Reading an antibody interface with a CopG family regulator

The target is a CopG family transcriptional regulator from Alphaproteobacteria, possibly just one domain of it. Its site centers on a glycine-rich loop between helices, with a basic stretch near the C-terminus alongside. Every structure and binding outcome here is predicted, and none is measured.

Target sequence: MAKKPTTRTETVFYDVVYEDGSQRSNRRVAAALLEGLDGGEDAVKADIARQDREISEKSGMPPLAIKALKRSGKK

Starting antibody Fv: VH: QVQLVQSGAEVKKPGASVKVSCKASGYIFTDYGIHWVRQAPGQRPEWMGWIDPDVDLAKYSQKFQDRVNLTRDTSASTVFMELINLRFEDTAIYYCIRSGKENPWGQGTLVTVSS VL: EIVLTQSPLSLPVTLGQPASISCRSSQDLQDPLGINYLNWFQQRPGQSPRRLIYKASKRSSGVPDRFSGSGSGTDFTLRISRVEAEDIGVYYCMQDLQLPYTFGQGTRLEIK

This is the structural model for those sequences.
């Protein structure tokens, strides 16, 4: 496997801006995704996109593309 | 302008410990993790560990796991690397590195272990 | 742990000419999404390392476009299209797929 999940379940939260300008706050991801040199940007984006896809499967509408990510609640 | 400023050079005896500080500025401290890498003279860099300062989660290279501890002081925007039970082969320049698309490095801290 | 092997270890070049550096990994660095966790760093004399390339082929901010990375899986290449005097130094590949993250031996770039 490329990246193994950590045995600790620490989580962090992200605010997301979508390409249409809409926003969602406090999206939960595993903190272990942040351990790479890139700060986990691709891994976090992919996990949030996966979460969004699961939510939108009922509607049949594709999820919105993510424009920006920022850690939640930090100022 | 993101900056990581490390504490000054240290000379230590074998068996001692050292605590290197890395003060961050120019960004939101809790938004980015900090990695630690060392480089002995003439050697390749060696990754030691990483800390997420928001949730105080740290991970370590197995080689150092019993001897290294990463901590932070959020109010001072500072990460600390402590290495205990120093050996001659721990003589190296120690660097802190911020994660992200921009990976600024601290200026490095020379730790010399000599008797 | 993942071993990275660079070649050549010493690379004398003529200014204005291209240079290529190879990095081979003991394990596949590609994840299921196709992302290769391979980085290239430059270390000029007396300075800390600077990241040039991440994710095998993406240029870090402020890195001149004469630097490019390619490859996937276990074989990667850093290319400098036209070597300049400021490019003197040691170049390292580094993987951040699997803990502990590891570096190659380095390639010393020197001007003939």
């Amino acid at each position: 496997m490329a990246k193994k999940p950590t045995t600790r379940t620490e989580t962090v939260f992200y605010d997301v801006v979508y390409e249409d300008g809409s926003q969602r706050s406090n999206r939960r991801v595993a903190a272990a995704l942040l351990e790479g040199l890139d700060g986990g940007e691709d891994a976090v984006k992919a996990d949030i996109a996966r979460q969004d896809r699961e939510i939108s499967e009922k509607s049949g509408m594709p999820p919105l593309a993510i424009k920006a990510l920022k850690r939640s609640g930090k100022k | 302008q993101v900056q990581l400023v490390q504490s000054g050079a240290e000379v230590k005896k074998p068996g001692a410990s050292v605590k290197v500080s890395c003060k961050a500025s120019g960004y939101i401290f809790t938004d980015y993790g900090i990695h630690w890498v060392r480089q002995a003279p003439g050697q390749r860099p060696e990754w030691m560990g990483w800390i997420d300062p928001d949730v105080d989660l740290a991970k370590y290279s197995q080689k150092f796991q019993d001897r290294v501890n990463l901590t932070r002081d959020t109010s001072a925007s500072t990460v600390f690397m402590e290495l205990i039970n120093l050996r001659f082969e721990d003589t190296a320049i120690y660097y802190c590195i911020r994660s992200g698309k921009e990976n600024p490095w601290g200026q490095g801290t020379l730790v010399t272990v000599s008797s | 742990e993942i071993v990275l092997t660079q070649s050549p270890l010493s690379l004398p070049v003529t200014l204005g000419q291209p240079a290529s550096i190879s990095c081979r990994s003991s394990q596949d660095l590609q994840d299921p999404l196709g992302i290769n966790y391979l980085n290239w760093f430059q270390q000029r004399p007396g300075q800390s390392p600077r990241r040039l390339i991440y994710k095998a082929s993406k240029r870090s901010s402020g890195v001149p476009d004469r630097f490019s990375g390619s490859g996937s899986g276990t074989d990667f290449t850093l290319r400098i299209s036209r070597v300049e005097a400021e490019d003197i130094g040691v170049y390292y590949c580094m993987q951040d797929l699997q803990l502990p993250y590891t570096f190659g031996q380095g390639t010393r770039l020197e001007i003939k």

Binder residues are marked HC for heavy chain or LC for light chain, numbered sequentially along each; unmarked residues are the target's. Initially, the Fv surrounds E35, G36 and L37, while HC D52 and HC D54 reach the basic stretch.

HC G100 makes a backbone hydrogen bond with L37, and LC Y37 has no steady contact. Do HC G100P and LC Y37R weaken predicted binding? No, it looks unaffected, so the starting design stays. The pose shifts: proline, unable to donate a backbone hydrogen bond, rests against D38, and the arginine grazes the loop. New LC packing on D42 and A46 may offset the lost bond.

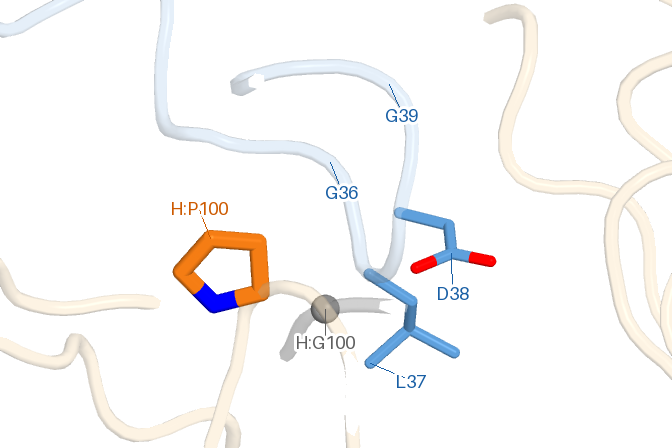
HC G100P beside target G36 through G39, with the old side chain gray, the new one orange and target residues blue. Only one of the repeated predictions is pictured each time, with dashes for its possible hydrogen bonds; only those that persist from model to model count as bonds in the text.

LC Y101 bonds to the E35 backbone and lies against E35 and G36; LC K58 has no lasting partner. If the binder acquires LC K58N and LC Y101H, which way does predicted binding move? Sharply upward, and both substitutions carry forward. Histidine keeps the bond and the G36 contact, while asparagine stays uninvolved. A smaller ring may suit this close approach to the backbone, but the contacts do not explain the gain or assign credit.

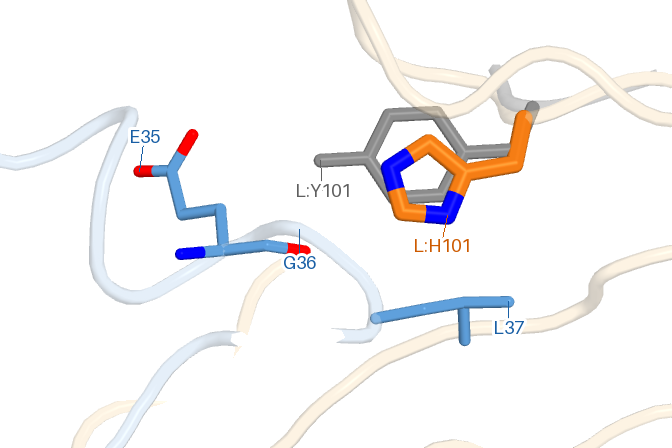
LC Y101H near target E35, G36 and L37.

HC V55 now only brushes R71. Does HC V55I render the binder less effective in the model? No, more effective, and it joins the best design so far. Isoleucine reaches V12, and LC L33 settles against A46. The extra carbon probably improves hydrophobic packing.

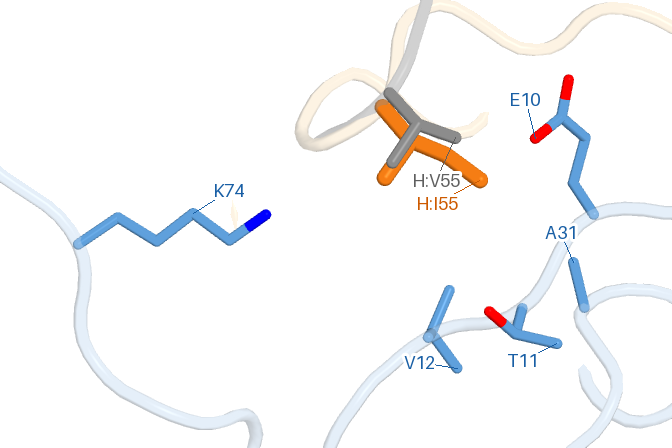
HC V55I amid target E10, T11, V12, A31 and K74.

HC D31 grazes R71, while HC H35 bonds to the G36 backbone and packs against L37. True or false: HC D31S with HC H35S makes a weaker predicted binder. True, much weaker, and both are dropped. In a shifted pose, HC S31 gains hydrogen bonds with E41, but HC S35 loses touch with the target. Serine is probably too short to support L37.

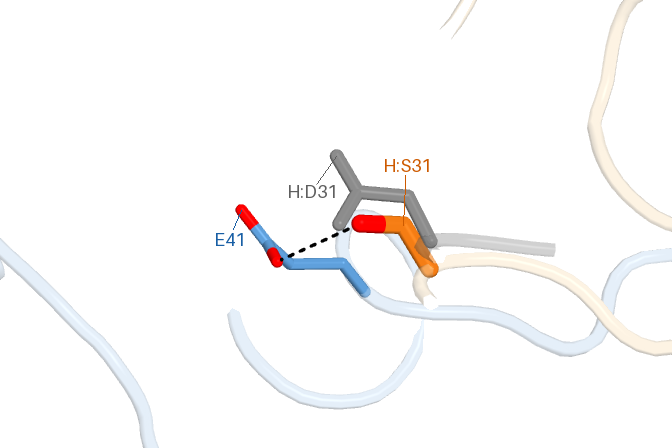
HC D31S beside target E41.

LC H101 holds the E35 backbone and touches G36. Does LC H101W, together with HC D31N at that light R71 contact, weaken predicted binding? Yes, greatly. The asparagine finds no steady partner. Tryptophan keeps the bond and reaches L37, but HC H35 loses its hold on G36 and L37, suggesting that the larger ring crowds the site.

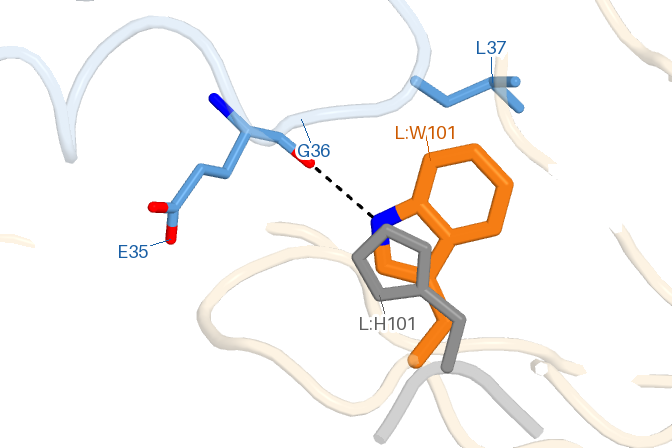
LC H101W against target E35, G36 and L37.

HC S99 skims G36, L37 and G39. Suppose the best design so far acquires HC S99T: where does binding go? Probably nowhere, so serine stays. Threonine packs against L37 and G39, while the HC H35 bond moves from G36 to E35. The added methyl seems tolerated without offering an advantage.

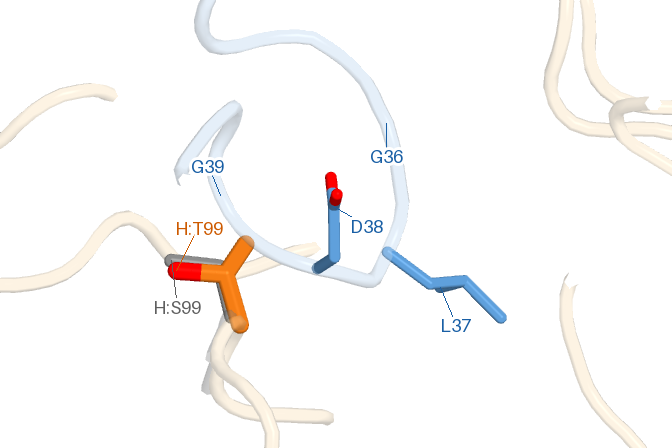
HC S99T beside target G36 through G39.

HC T30 lightly touches R71, and LC L99 rests on E35. Do HC T30L and LC L99M make the modelled binder less effective? No, about equally effective, and neither is kept. Each new residue repeats the old contact. Methionine can presumably cover the carbon portion of E35 much as leucine does.

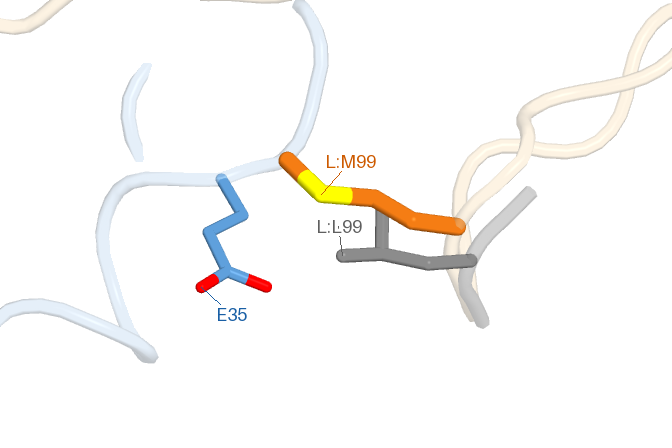
LC L99M next to target E35.

LC L33 lies against A46. True or false: LC L33I weakens predicted binding. False; it barely shifts, and leucine remains. Isoleucine makes only glancing contact with A46, while HC G100 and LC K55 gain contacts with D38. These small changes may balance out.

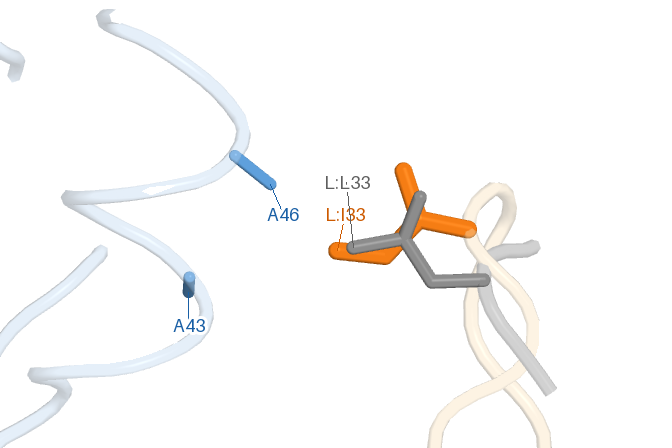
LC L33I near target A43 and A46.

HC I55 touches V12, and HC D56 has no stable contact. Does HC I55V with HC D56G weaken binding in the prediction? No, it looks unchanged, and the best design so far stands. Valine gives up V12, but the pose shifts and HC D31 forms a backbone bond with E41, despite their like charges. That rearrangement may compensate for undoing the earlier gain.

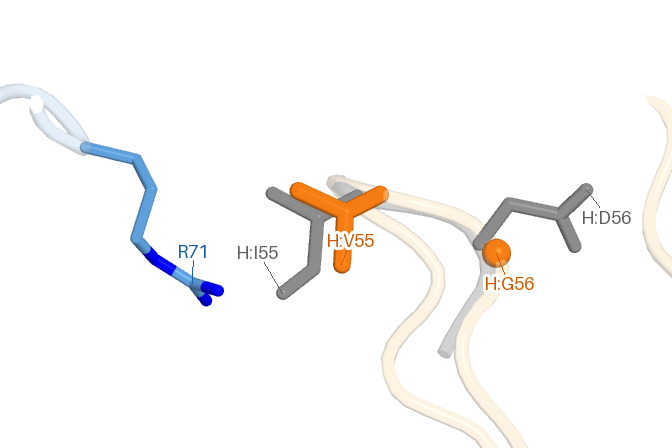
HC I55V and HC D56G near target R71.

HC D31 still just brushes R71, and HC P53 makes no steady contact. With HC D31H and HC P53V, which direction would binding move? Upward, most likely, and both carry forward. The pose shifts, and histidine packs against E41 with a backbone bond to it. HC Y32 meets G40, HC D54 adds a hydrogen bond to K74, and HC I55 trades V12 for R71. Removing an acid beside E41 plausibly helps, though valine, itself without contacts, might help by reshaping its loop.

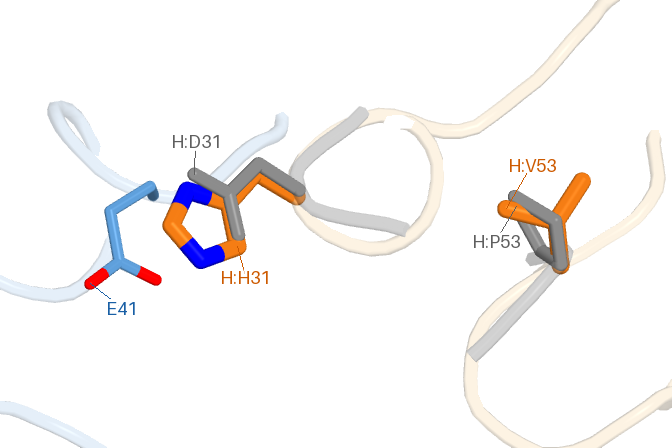
HC D31H and HC P53V, shown with target E41.

HC N103 sits at the fringe of L37. Does HC N103L render the binder less effective? No, it is predicted to be about as effective, so asparagine stays. Leucine does pack against L37, but that side chain may already be sufficiently enclosed.

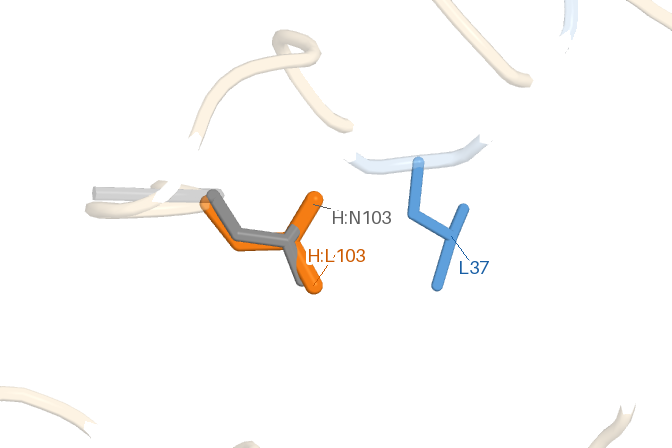
HC N103L beside target L37.

HC Y32 covers G40, and LC L99 contacts E35. True or false: HC Y32K plus LC L99M gives weaker predicted binding. True, by a wide margin. Lysine forms a salt bridge with D42, and methionine keeps the E35 contact. Since LC L99M appeared harmless in an earlier pairing, suspicion falls on losing the tyrosine: a flat ring fits against glycine in a way that flexible lysine may not.

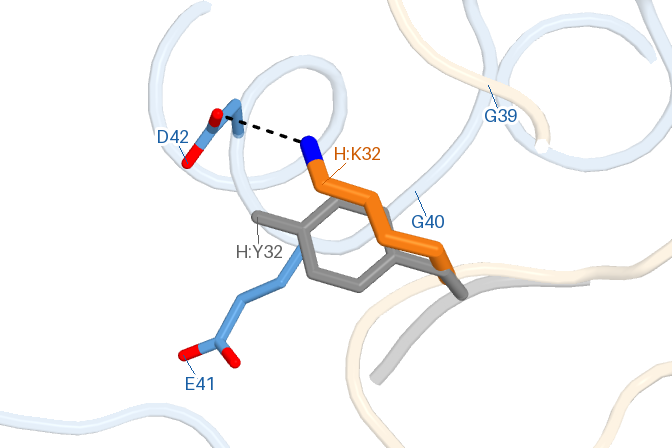
HC Y32K near target G39 through D42.

HC D54 forms salt bridges with R71 and K74, while LC L99 leans on E35. Do HC D54F and LC L99P weaken predicted binding? Yes, severely. The pose shifts, phenylalanine merely packs against R71, and proline scarcely reaches E35. Lost charge pairing is a likely cause, although proline may also distort its loop.

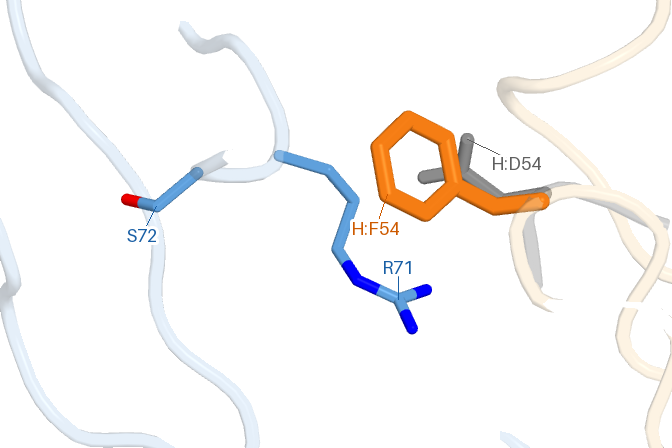
HC D54F beside target R71 and S72.

HC D52 also pairs with R71, and LC L99 still touches E35. If the best design so far acquires HC D52L and LC L99F, where does binding head? Steeply downward, the model suggests. The new leucine contacts L34 and phenylalanine stays on E35, but the salt bridge goes, and neighboring HC D54 loses its hydrogen bond and packing with K74. Hydrophobic contact seems a poor replacement for this acid, though the phenylalanine may share responsibility.

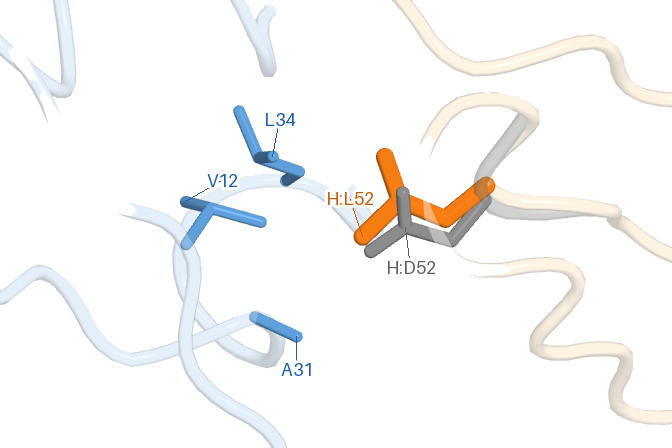
HC D52L among target V12, A31 and L34.

LC Y54 grazes D38. LC D96 packs against G36 and L37 and bonds to the L37 backbone, close to the like-charged D38. Do LC Y54L and LC D96E leave the binder less effective? Yes, predicted binding falls, and neither is kept. Leucine still grazes D38. Glutamate retains the bond and the charge conflict but loses the packing, and LC L99 and LC H101 also lose packing on E35 and G36. The longer acid may push the loop away.

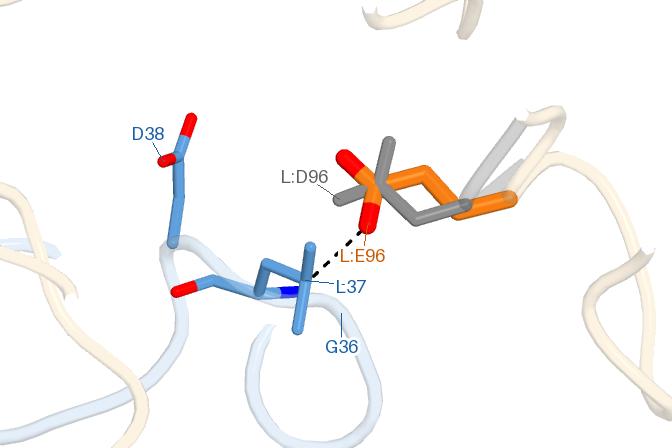
LC D96E alongside target G36, L37 and D38.

The best design overall carries HC D31H, HC P53V, HC V55I, LC K58N and LC Y101H. It is predicted to bind far better than the start, with a confidently modelled interface.

Final Fv: VH: QVQLVQSGAEVKKPGASVKVSCKASGYIFTHYGIHWVRQAPGQRPEWMGWIDVDIDLAKYSQKFQDRVNLTRDTSASTVFMELINLRFEDTAIYYCIRSGKENPWGQGTLVTVSS VL: EIVLTQSPLSLPVTLGQPASISCRSSQDLQDPLGINYLNWFQQRPGQSPRRLIYKASNRSSGVPDRFSGSGSGTDFTLRISRVEAEDIGVYYCMQDLQLPHTFGQGTRLEIK

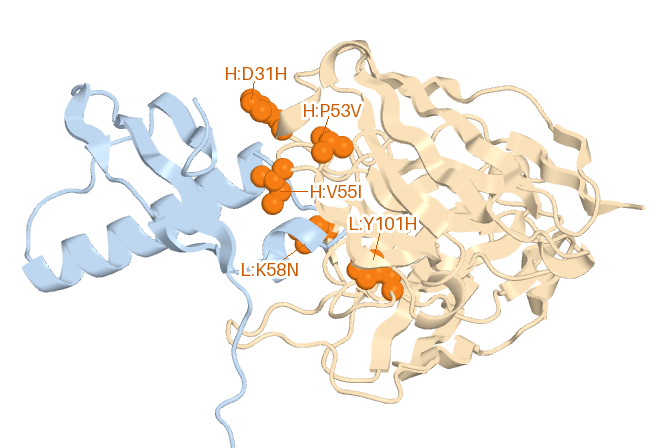
The final complex, with the target pale blue, the binder pale orange and side chains that differ from the start as orange spheres.

What does this target want? The predictions favor a snug cradle for its loop. HC H35, LC F41, LC M94 and LC D96 enclose L37, and HC W50 covers L34 and E35. The loop's backbone takes hydrogen bonds from HC H35, HC S99, HC G100, LC D96 and a compact ring at LC 101. Beyond it, the favored design has histidine at HC 31 against E41 and an aromatic ring at HC 32 over G40.

Around that center, the predictions favor complementary charges: acids at HC 52 and HC 54 for R71 and K74, with hydrophobic isoleucine beside them at HC 55, HC K59 for E10 and E35, and LC R51 for D38. They argue against shrinking HC H35, enlarging LC H101 to tryptophan, lengthening LC D96, trading HC Y32 for lysine, or making either HC acid hydrophobic. Each of those warnings comes from paired substitutions and remains an inference. Extra packing on L37 from HC 99 or HC 103 brings no predicted gain.